Scientist: The target is the cyclic-phosphate processing Receiver domain-containing protein from Burkholderiaceae.

Its sequence is: MQYRLFIDDLRDPASPDWVVARNSAAAIELLETQGCPVEISFDHDLGGADTAIPVVRRLIDLDLDAGGTFIPDDFHFTVHSANPVGRENILELLSRYLVFRVEQPGA

The starting nanobody, numbered sequentially along its chain, is: QLQLVESGGGLVQAGGSMRLSCAASGTVDFDWTGWHRQAPGKQRELVAKIHRGTITYDDSVKGRFTISRDNTKNTVYLQMNSLKVEDTAVYYCAAIHITDSFHPYWGQGTQVTVSS

Predicted starting complex, target first:
Amino acid sequence: MQYRLFIDDLRDPASPDWVVARNSAAAIELLETQGCPVEISFDHDLGGADTAIPVVRRLIDLDLDAGGTFIPDDFHFTVHSANPVGRENILELLSRYLVFRVEQPGA
Amino acid sequence: QLQLVESGGGLVQAGGSMRLSCAASGTVDFDWTGWHRQAPGKQRELVAKIHRGTITYDDSVKGRFTISRDNTKNTVYLQMNSLKVEDTAVYYCAAIHITDSFHPYWGQGTQVTVSS
């Protein structure tokens, strides 16, 4: 199923076309049952101690287990979090993984 | 900076065996370790990996190659048996450590040449 995933405990996406996950567990369940969406928009802070970091880690794990084929080539993501540390942590983790997947070692 | 140090490559007759080693220069519990290879004129391909305890092999090497890890030495091995000329390639060790960021590491590569 092709879908777009908006991860936020409180806010709604600007368009009704997004599937919404209100916590990390719900987002992970979608990844595991529905596959990788074509787009994710991340908030970082998801209420209490919950964050989007476990979702990013699970996404990477699923892709590594699949030999780089779980995340589609046309996948993209944004971070809509106001938390600058949380925003940077998501970017560092997922962007570096995606770069690693495209690049070959050394030249 | 952490480095992966490869050893064990060289020239070997078809049908022979060779063992590659990849030692990490520091103590790190890698989330993913594996071997890639690149033959002349071909794209790099995954040969074998260990991810969270699960071992996976490319179909072309199943039954002939074995990946293993010695956690006490931070070393990953690739035992290559029944070698074929088609196995000729530069073999690269790779490892991934995931913290609050994504940390990939590559070795410099070691040449394996299988002669007929």
């Amino acid at each position: 199923m092709q879908y777009r995933l908006f991860i936020d405990d409180l806010r709604d996406p600007a368009s009704p076309d997004w599937v919404v996950a209100r916590n990390s567990a719900a987002a992970i369940e979608l990844l595991e049952t529905q596959g990788c969406p074509v787009e994710i928009s991340f908030d970082h802070d998801l209420g209490g101690a919950d964050t989007a970091i476990p979702v990013v880690r699970r996404l990477i794990d699923l892709d590594l287990d699949a030999g780089g084929t779980f995340i589609p080539d046309d996948f993209h993501f944004t971070v809509h979090s106001a938390n600058p540390v949380g925003r940077e942590n998501i970017l560092e983790l997922l962007s570096r993984y995606l770069v690693f997947r495209v690049e070959q070692p050394g030249a | 900076q952490l480095q992966l140090v490869e050893s064990g490559g060289g020239l070997v007759q078809a049908g022979g065996s060779m063992r590659l080693s990849c030692a990490a220069s520091g103590t790190v519990d890698f989330d993913w370790t594996g071997w890639h290879r690149q033959a002349p004129g071909k794209q790099r391909e995954l040969v074998a990996k260990i991810h969270r305890g699960t071992i996976t092999y490319d179909d072309s090497v199943k039954g002939r190659f074995t990946i293993s890890r010695d956690n006490t030495k931070n070393t990953v091995y690739l035992q290559m048996n029944s070698l074929k000329v088609e196995d000729t390639a530069v073999y690269y060790c790779a490892a991934i450590h995931i913290t609050d960021s994504f940390h990939p590491y590559w070795g410099q590569g070691t040449q394996v040449t299988v002669s007929s």

Colleague: Every structure and binding effect here is a computer prediction, not a measurement.

Scientist: Is the binder replacement P104R harmful or helpful to the complex?

Colleague: Very harmful, by prediction. The binder's Pro104, in the CDR3 loop, rests against target Phe100, and with arginine there no reliable binding arrangement emerges. A long, charged side chain probably suits this nonpolar contact poorly. The starting design remains the current lead.

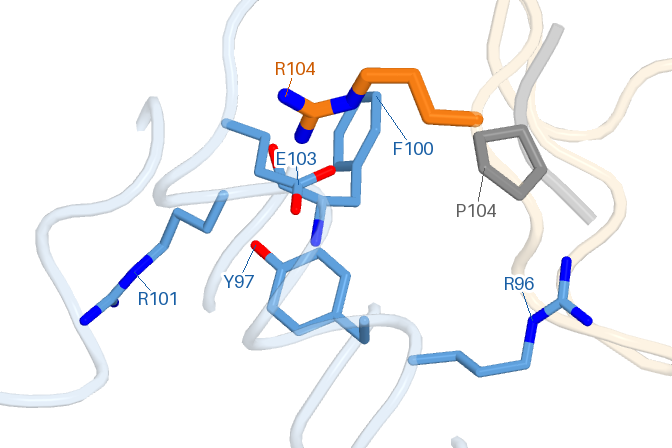
P104R laid onto the earlier pose near target Phe100, with the old side chain gray, the new one orange and target residues blue. Each close-up shows one of several predicted models, with close polar atoms joined by dashes; the text follows the consensus of the predictions, so the two can differ.

Scientist: Does H97K+D100N strengthen binding?

Colleague: Yes, predicted binding is stronger, and this mutant becomes the current lead. Binder position 97 has no steady target contact before or after. The binder's Asp100 grazes target Arg57, Asn89 and Leu93, while Asn100 grazes only the last two. These contacts don't explain the gain, and neither replacement can be credited alone.

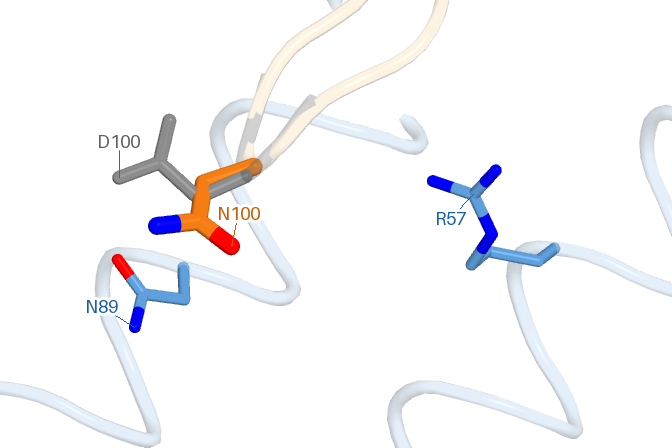
D100N beside target Arg57 and Asn89.

Scientist: How does I98Q+P104K alter recognition of the target?

Colleague: Predicted recognition worsens sharply, leaving no dependable pose. In the current lead, Ile98 lies against target Arg57 and hydrogen-bonds to it through the backbone, while Pro104 meets target Phe100. Both replacements put polar groups where nonpolar side chains were packing, so either could be responsible.

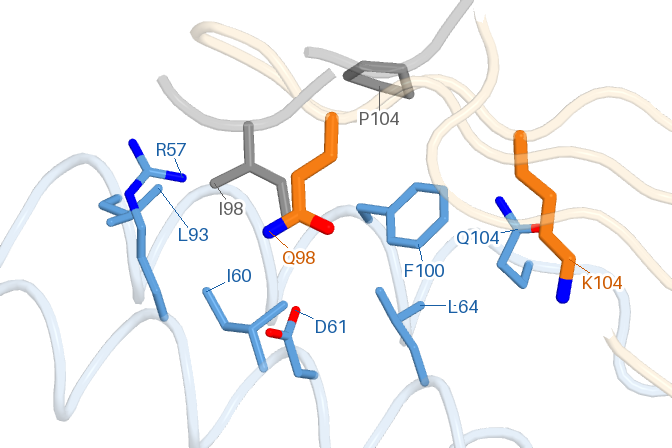
I98Q+P104K with target Arg57, Ile60, Leu64 and Phe100.

Scientist: Is it fair to say that N100Q+S101D outperforms the current lead?

Colleague: No, it is predicted to underperform badly. The binder's Gln100 brushes target Asn89 and Leu93, just as asparagine does. Binder Ser101 hydrogen-bonds to target Glu92, whereas Asp101 brings a negative charge close to that glutamate. The aspartate also packs and forms a salt bridge with target Arg96. Repulsion may outweigh that gain, though the two replacements aren't separated.

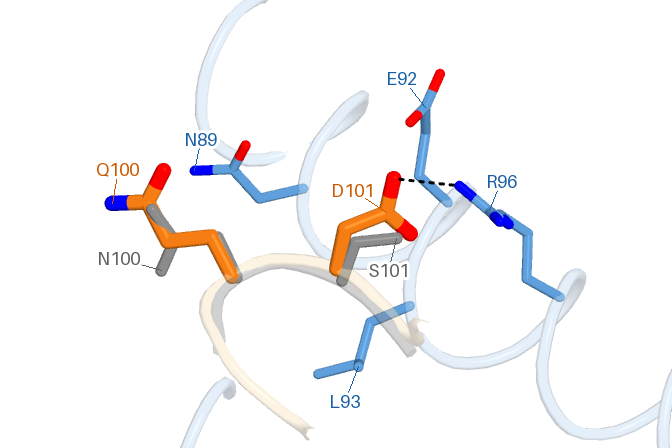
N100Q+S101D near target Asn89, Glu92 and Arg96.

Scientist: Which better describes R52N, a stronger binder than the current lead or a weaker one?

Colleague: Neither; its computed binding is about equal, so Arg52 stays. This CDR2 arginine forms a salt bridge with target Asp61, which asparagine hardly reaches. Elsewhere, binder Ser101 gains packing against target Glu92. The salt bridge seems dispensable, perhaps because pairing two charges also means stripping water from them.

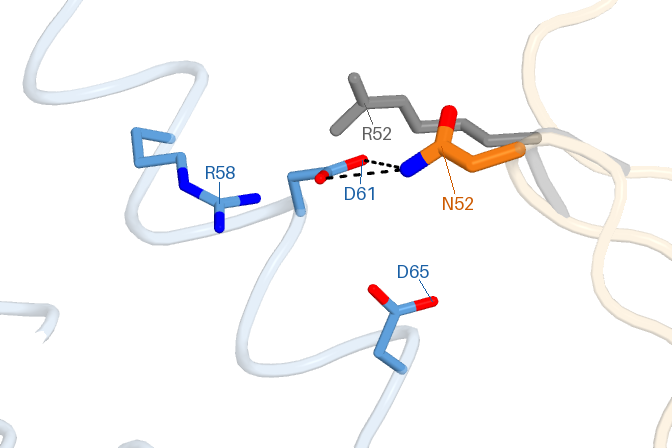
R52N near target Arg58, Asp61 and Asp65.

Scientist: With H97K+D100N in place, does P104R help or harm the complex?

Colleague: It harms the modelled complex severely. The packing between binder Pro104 and target Phe100 again gives way to an uncertain pose. The same result in two backgrounds suggests that arginine itself fits poorly here.

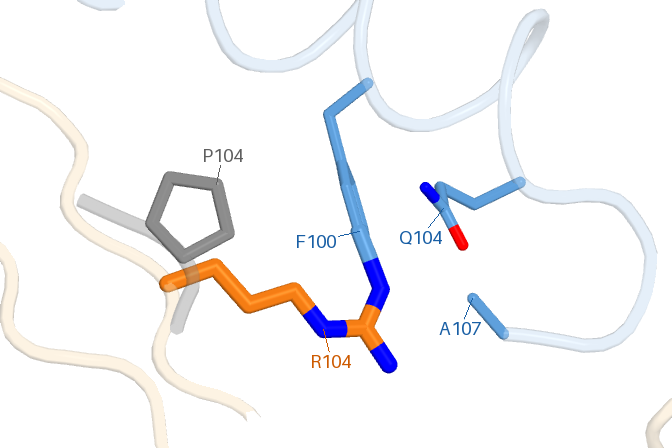
P104R with target Phe100, Gln104 and Ala107.

Scientist: Does T54I+P104A make binding stronger?

Colleague: No, predicted binding gets weaker. Binder position 54 makes no lasting target contact as threonine or isoleucine, and Ala104 still lies against target Phe100 as proline does. The contacts don't account for the loss or show which replacement causes it.

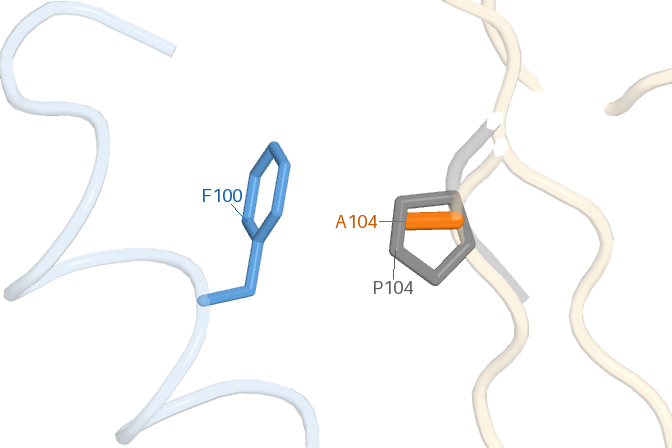
P104A beside target Phe100.

Scientist: What does F102G do to recognition?

Colleague: Recognition is predicted to be far worse. The binder's Phe102, in CDR3, nestles among target Ile60, Arg96, Tyr97 and Phe100, all on helices. Glycine removes the whole side chain, and no credible pose remains. Burying that ring probably anchors the loop, and glycine's flexibility may add to the loss.

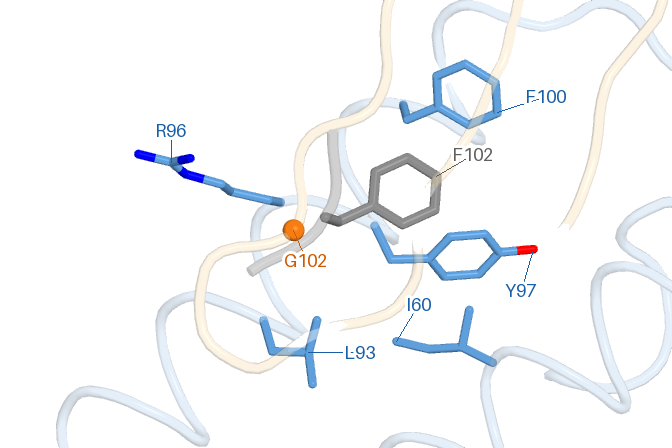
F102G among target Ile60, Arg96, Tyr97 and Phe100.

Scientist: Would you say H51E+F102D outperforms the current lead?

Colleague: No, it falls far behind in the prediction and can't be placed with confidence. Binder His51 lies against target Asp61 and hydrogen-bonds to target Asp65, so glutamate would face two like charges. Aspartate at binder position 102 would put a charge in the ring's largely nonpolar pocket. Either could do the damage.

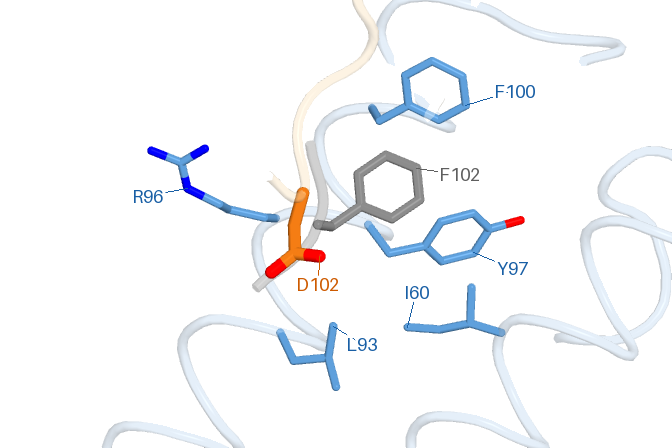
F102D laid onto the earlier pose, with target Ile60, Tyr97 and Phe100.

Scientist: Is the F102Y mutant a stronger binder or a weaker one?

Colleague: A much weaker one, as computed, with no trustworthy pose. Tyrosine adds only a hydroxyl to the ring that sits among target Ile60, Arg96, Tyr97 and Phe100. The pocket may lack room or a hydrogen-bond partner for it, so being aromatic is apparently not enough.

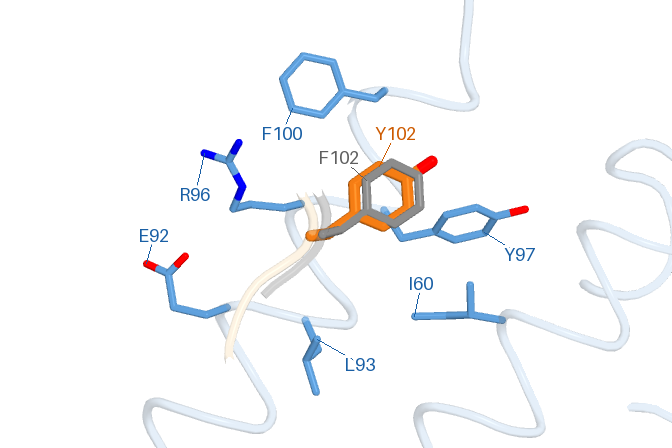
F102Y with target Ile60, Leu93, Arg96, Tyr97 and Phe100.

Scientist: Is R52S+P104L helpful or harmful?

Colleague: Harmful, according to the prediction. The binder's Ser52 gives up arginine's salt bridge to target Asp61 and only skims target Asp65. Leu104 keeps proline's contact with target Phe100, but binder Phe102 loses its packing against target Ile60. Since R52N sheds the same salt bridge at no clear cost, disturbed CDR3 packing is a plausible cause, though unproven.

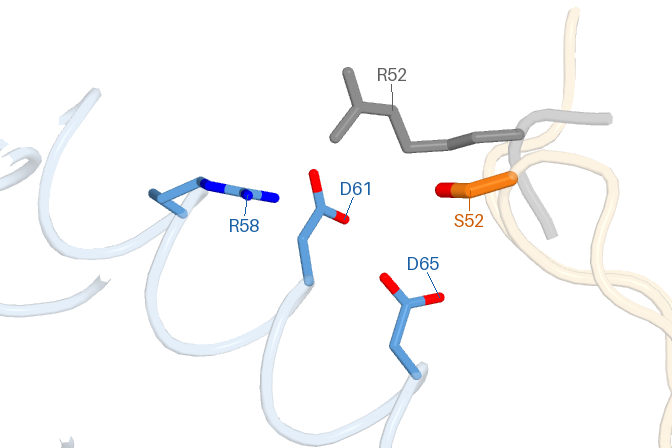
R52S near target Arg58, Asp61 and Asp65.

Scientist: Does N100Y tighten the binder's hold on the target?

Colleague: No, predicted binding stays about the same, and the current lead is unchanged. Like the binder's Asn100, tyrosine makes only glancing contact with target Asn89 and Leu93. Its extra bulk seems to find nothing to settle against.

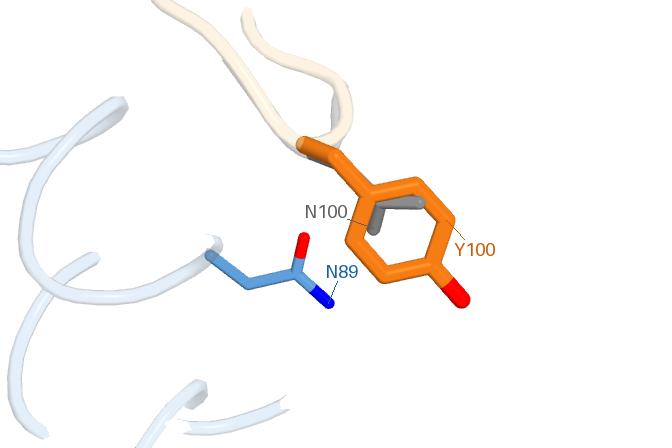
N100Y beside target Asn89.

Scientist: How does F102Y+P104S affect recognition?

Colleague: Modelled recognition worsens greatly, with no well-defined pose. The binder's Phe102 and Pro104 both press against target Phe100, and each replacement brings a hydroxyl to that nonpolar region. F102Y alone does comparable harm, so this says little about serine.

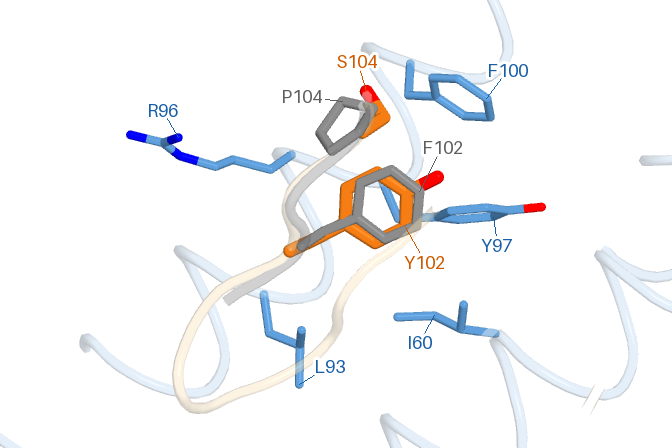
F102Y+P104S with target Ile60, Tyr97 and Phe100.

Scientist: Is it accurate to say that N100L outperforms the current lead?

Colleague: Yes, it is predicted to bind better and takes over as the current lead. Where asparagine only brushes target Asn89 and Leu93, the binder's Leu100 packs against target Ile53. Binder Trp32 also gains contact with target Ala107, and binder Arg52 adds packing against target Asp61. Leucine's branched, nonpolar side chain probably fits a patch that asparagine, glutamine and tyrosine leave unused.

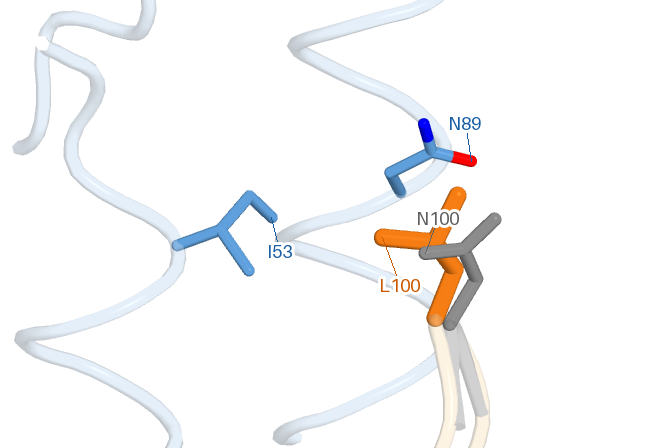
N100L with target Ile53 and Asn89.

Scientist: Which describes I96H better, stronger or weaker?

Colleague: Far weaker in the prediction, and its placement becomes uncertain. The binder's Ile96, at the start of CDR3, leans on target Phe100. Histidine is flatter and more polar, and likely a poor substitute for an aliphatic side chain there.

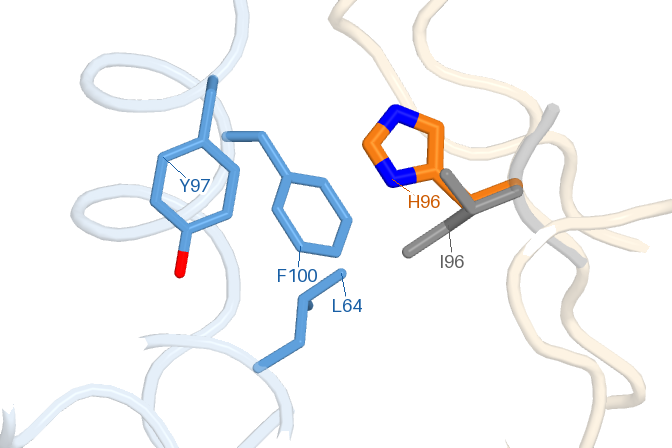
I96H laid onto the earlier pose, near target Leu64, Tyr97 and Phe100.

Scientist: Does H51Y+F102I harm the complex or help it?

Colleague: It is expected to do major harm, and no reliable pose appears. In the current lead, His51 hydrogen-bonds to target Asp61 and Asp65 and touches target Leu64, an arrangement the larger tyrosine may not preserve. Isoleucine keeps binder position 102 nonpolar but lacks the flat ring that lies among target Ile60, Arg96, Tyr97 and Phe100. Their effects can't be separated.

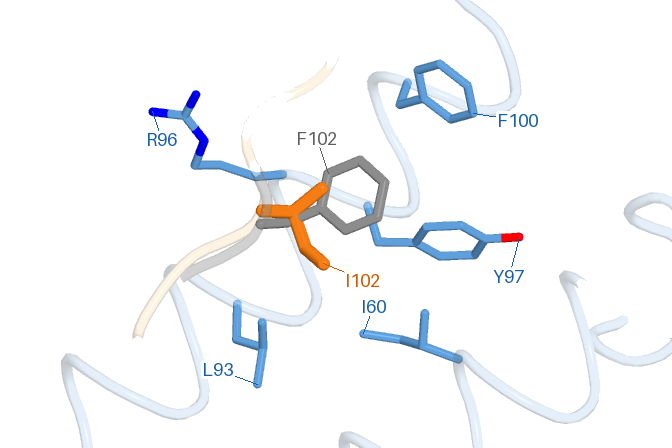
F102I among target Ile60, Arg96, Tyr97 and Phe100.

Scientist: Does I96V+P104A strengthen binding?

Colleague: Yes, predicted binding improves, making this the current lead. Both smaller side chains keep their predecessors' contact with target Phe100, and Val96 also reaches target Leu64. The pose shifts: binder Trp32 now hydrogen-bonds to target Asp65, and the binder's framework Arg44 to the backbone of target Arg101 and Glu103. In exchange, the binder loses Asp31's salt bridge to target Arg57, Trp32's contact with target Ala107, and Lys49's hydrogen bond to the backbone of target Leu64.

The smaller pair may let the nanobody settle differently. P104A also appears in the less favorable mutant with T54I, so context seems to matter, and neither replacement earns the credit alone.

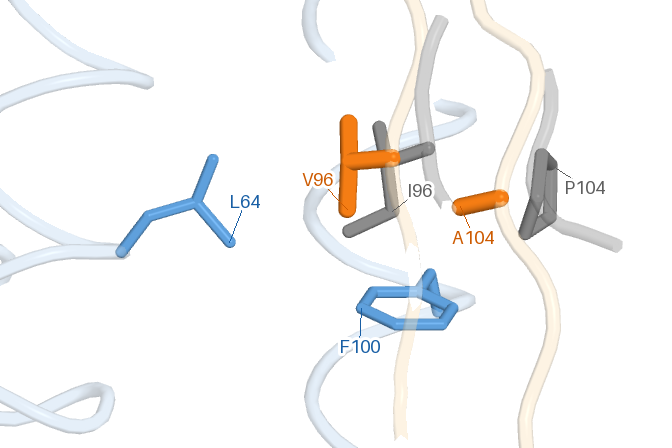
I96V+P104A beside target Leu64 and Phe100.

Scientist: Which design is best overall?

Colleague: The one carrying I96V+H97K+D100L+P104A relative to the start. It is predicted to bind far better than the starting nanobody, with a confidently modelled interface.

Its sequence is: QLQLVESGGGLVQAGGSMRLSCAASGTVDFDWTGWHRQAPGKQRELVAKIHRGTITYDDSVKGRFTISRDNTKNTVYLQMNSLKVEDTAVYYCAAVKITLSFHAYWGQGTQVTVSS

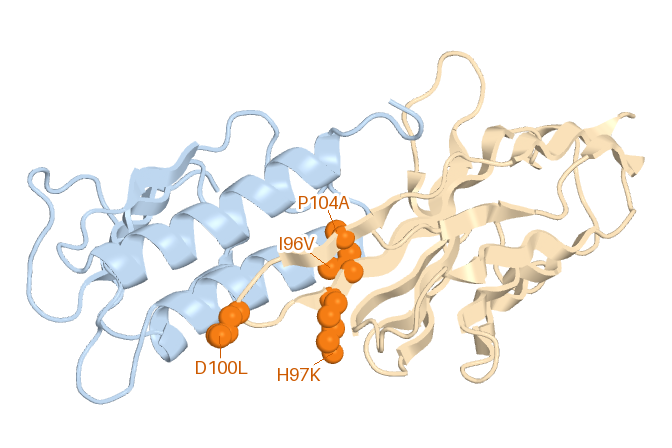
The whole final complex, with the target pale blue, the binder pale orange and side chains that differ from the start as orange spheres.

Scientist: What does this target want from a binder?

Colleague: The predictions favor a closely fitted, nonpolar CDR3 against target Ile60, Leu64, Tyr97 and Phe100. Binder position 102 wants phenylalanine, and even tyrosine fares badly. Positions 96 and 104 do best with compact nonpolar residues, here valine and alanine together, and position 100 benefits from leucine.

Around that core, the favored designs keep binder Ile98 against target Arg57 and binder His51 by target Asp61 and Asp65, though neither is tested alone. Binder Arg52's salt bridge looks optional. The predictions argue against histidine at binder position 96, positive charge at 104 and, less certainly, acidic residues at 51 or 101, where they would face the target's own negative charges.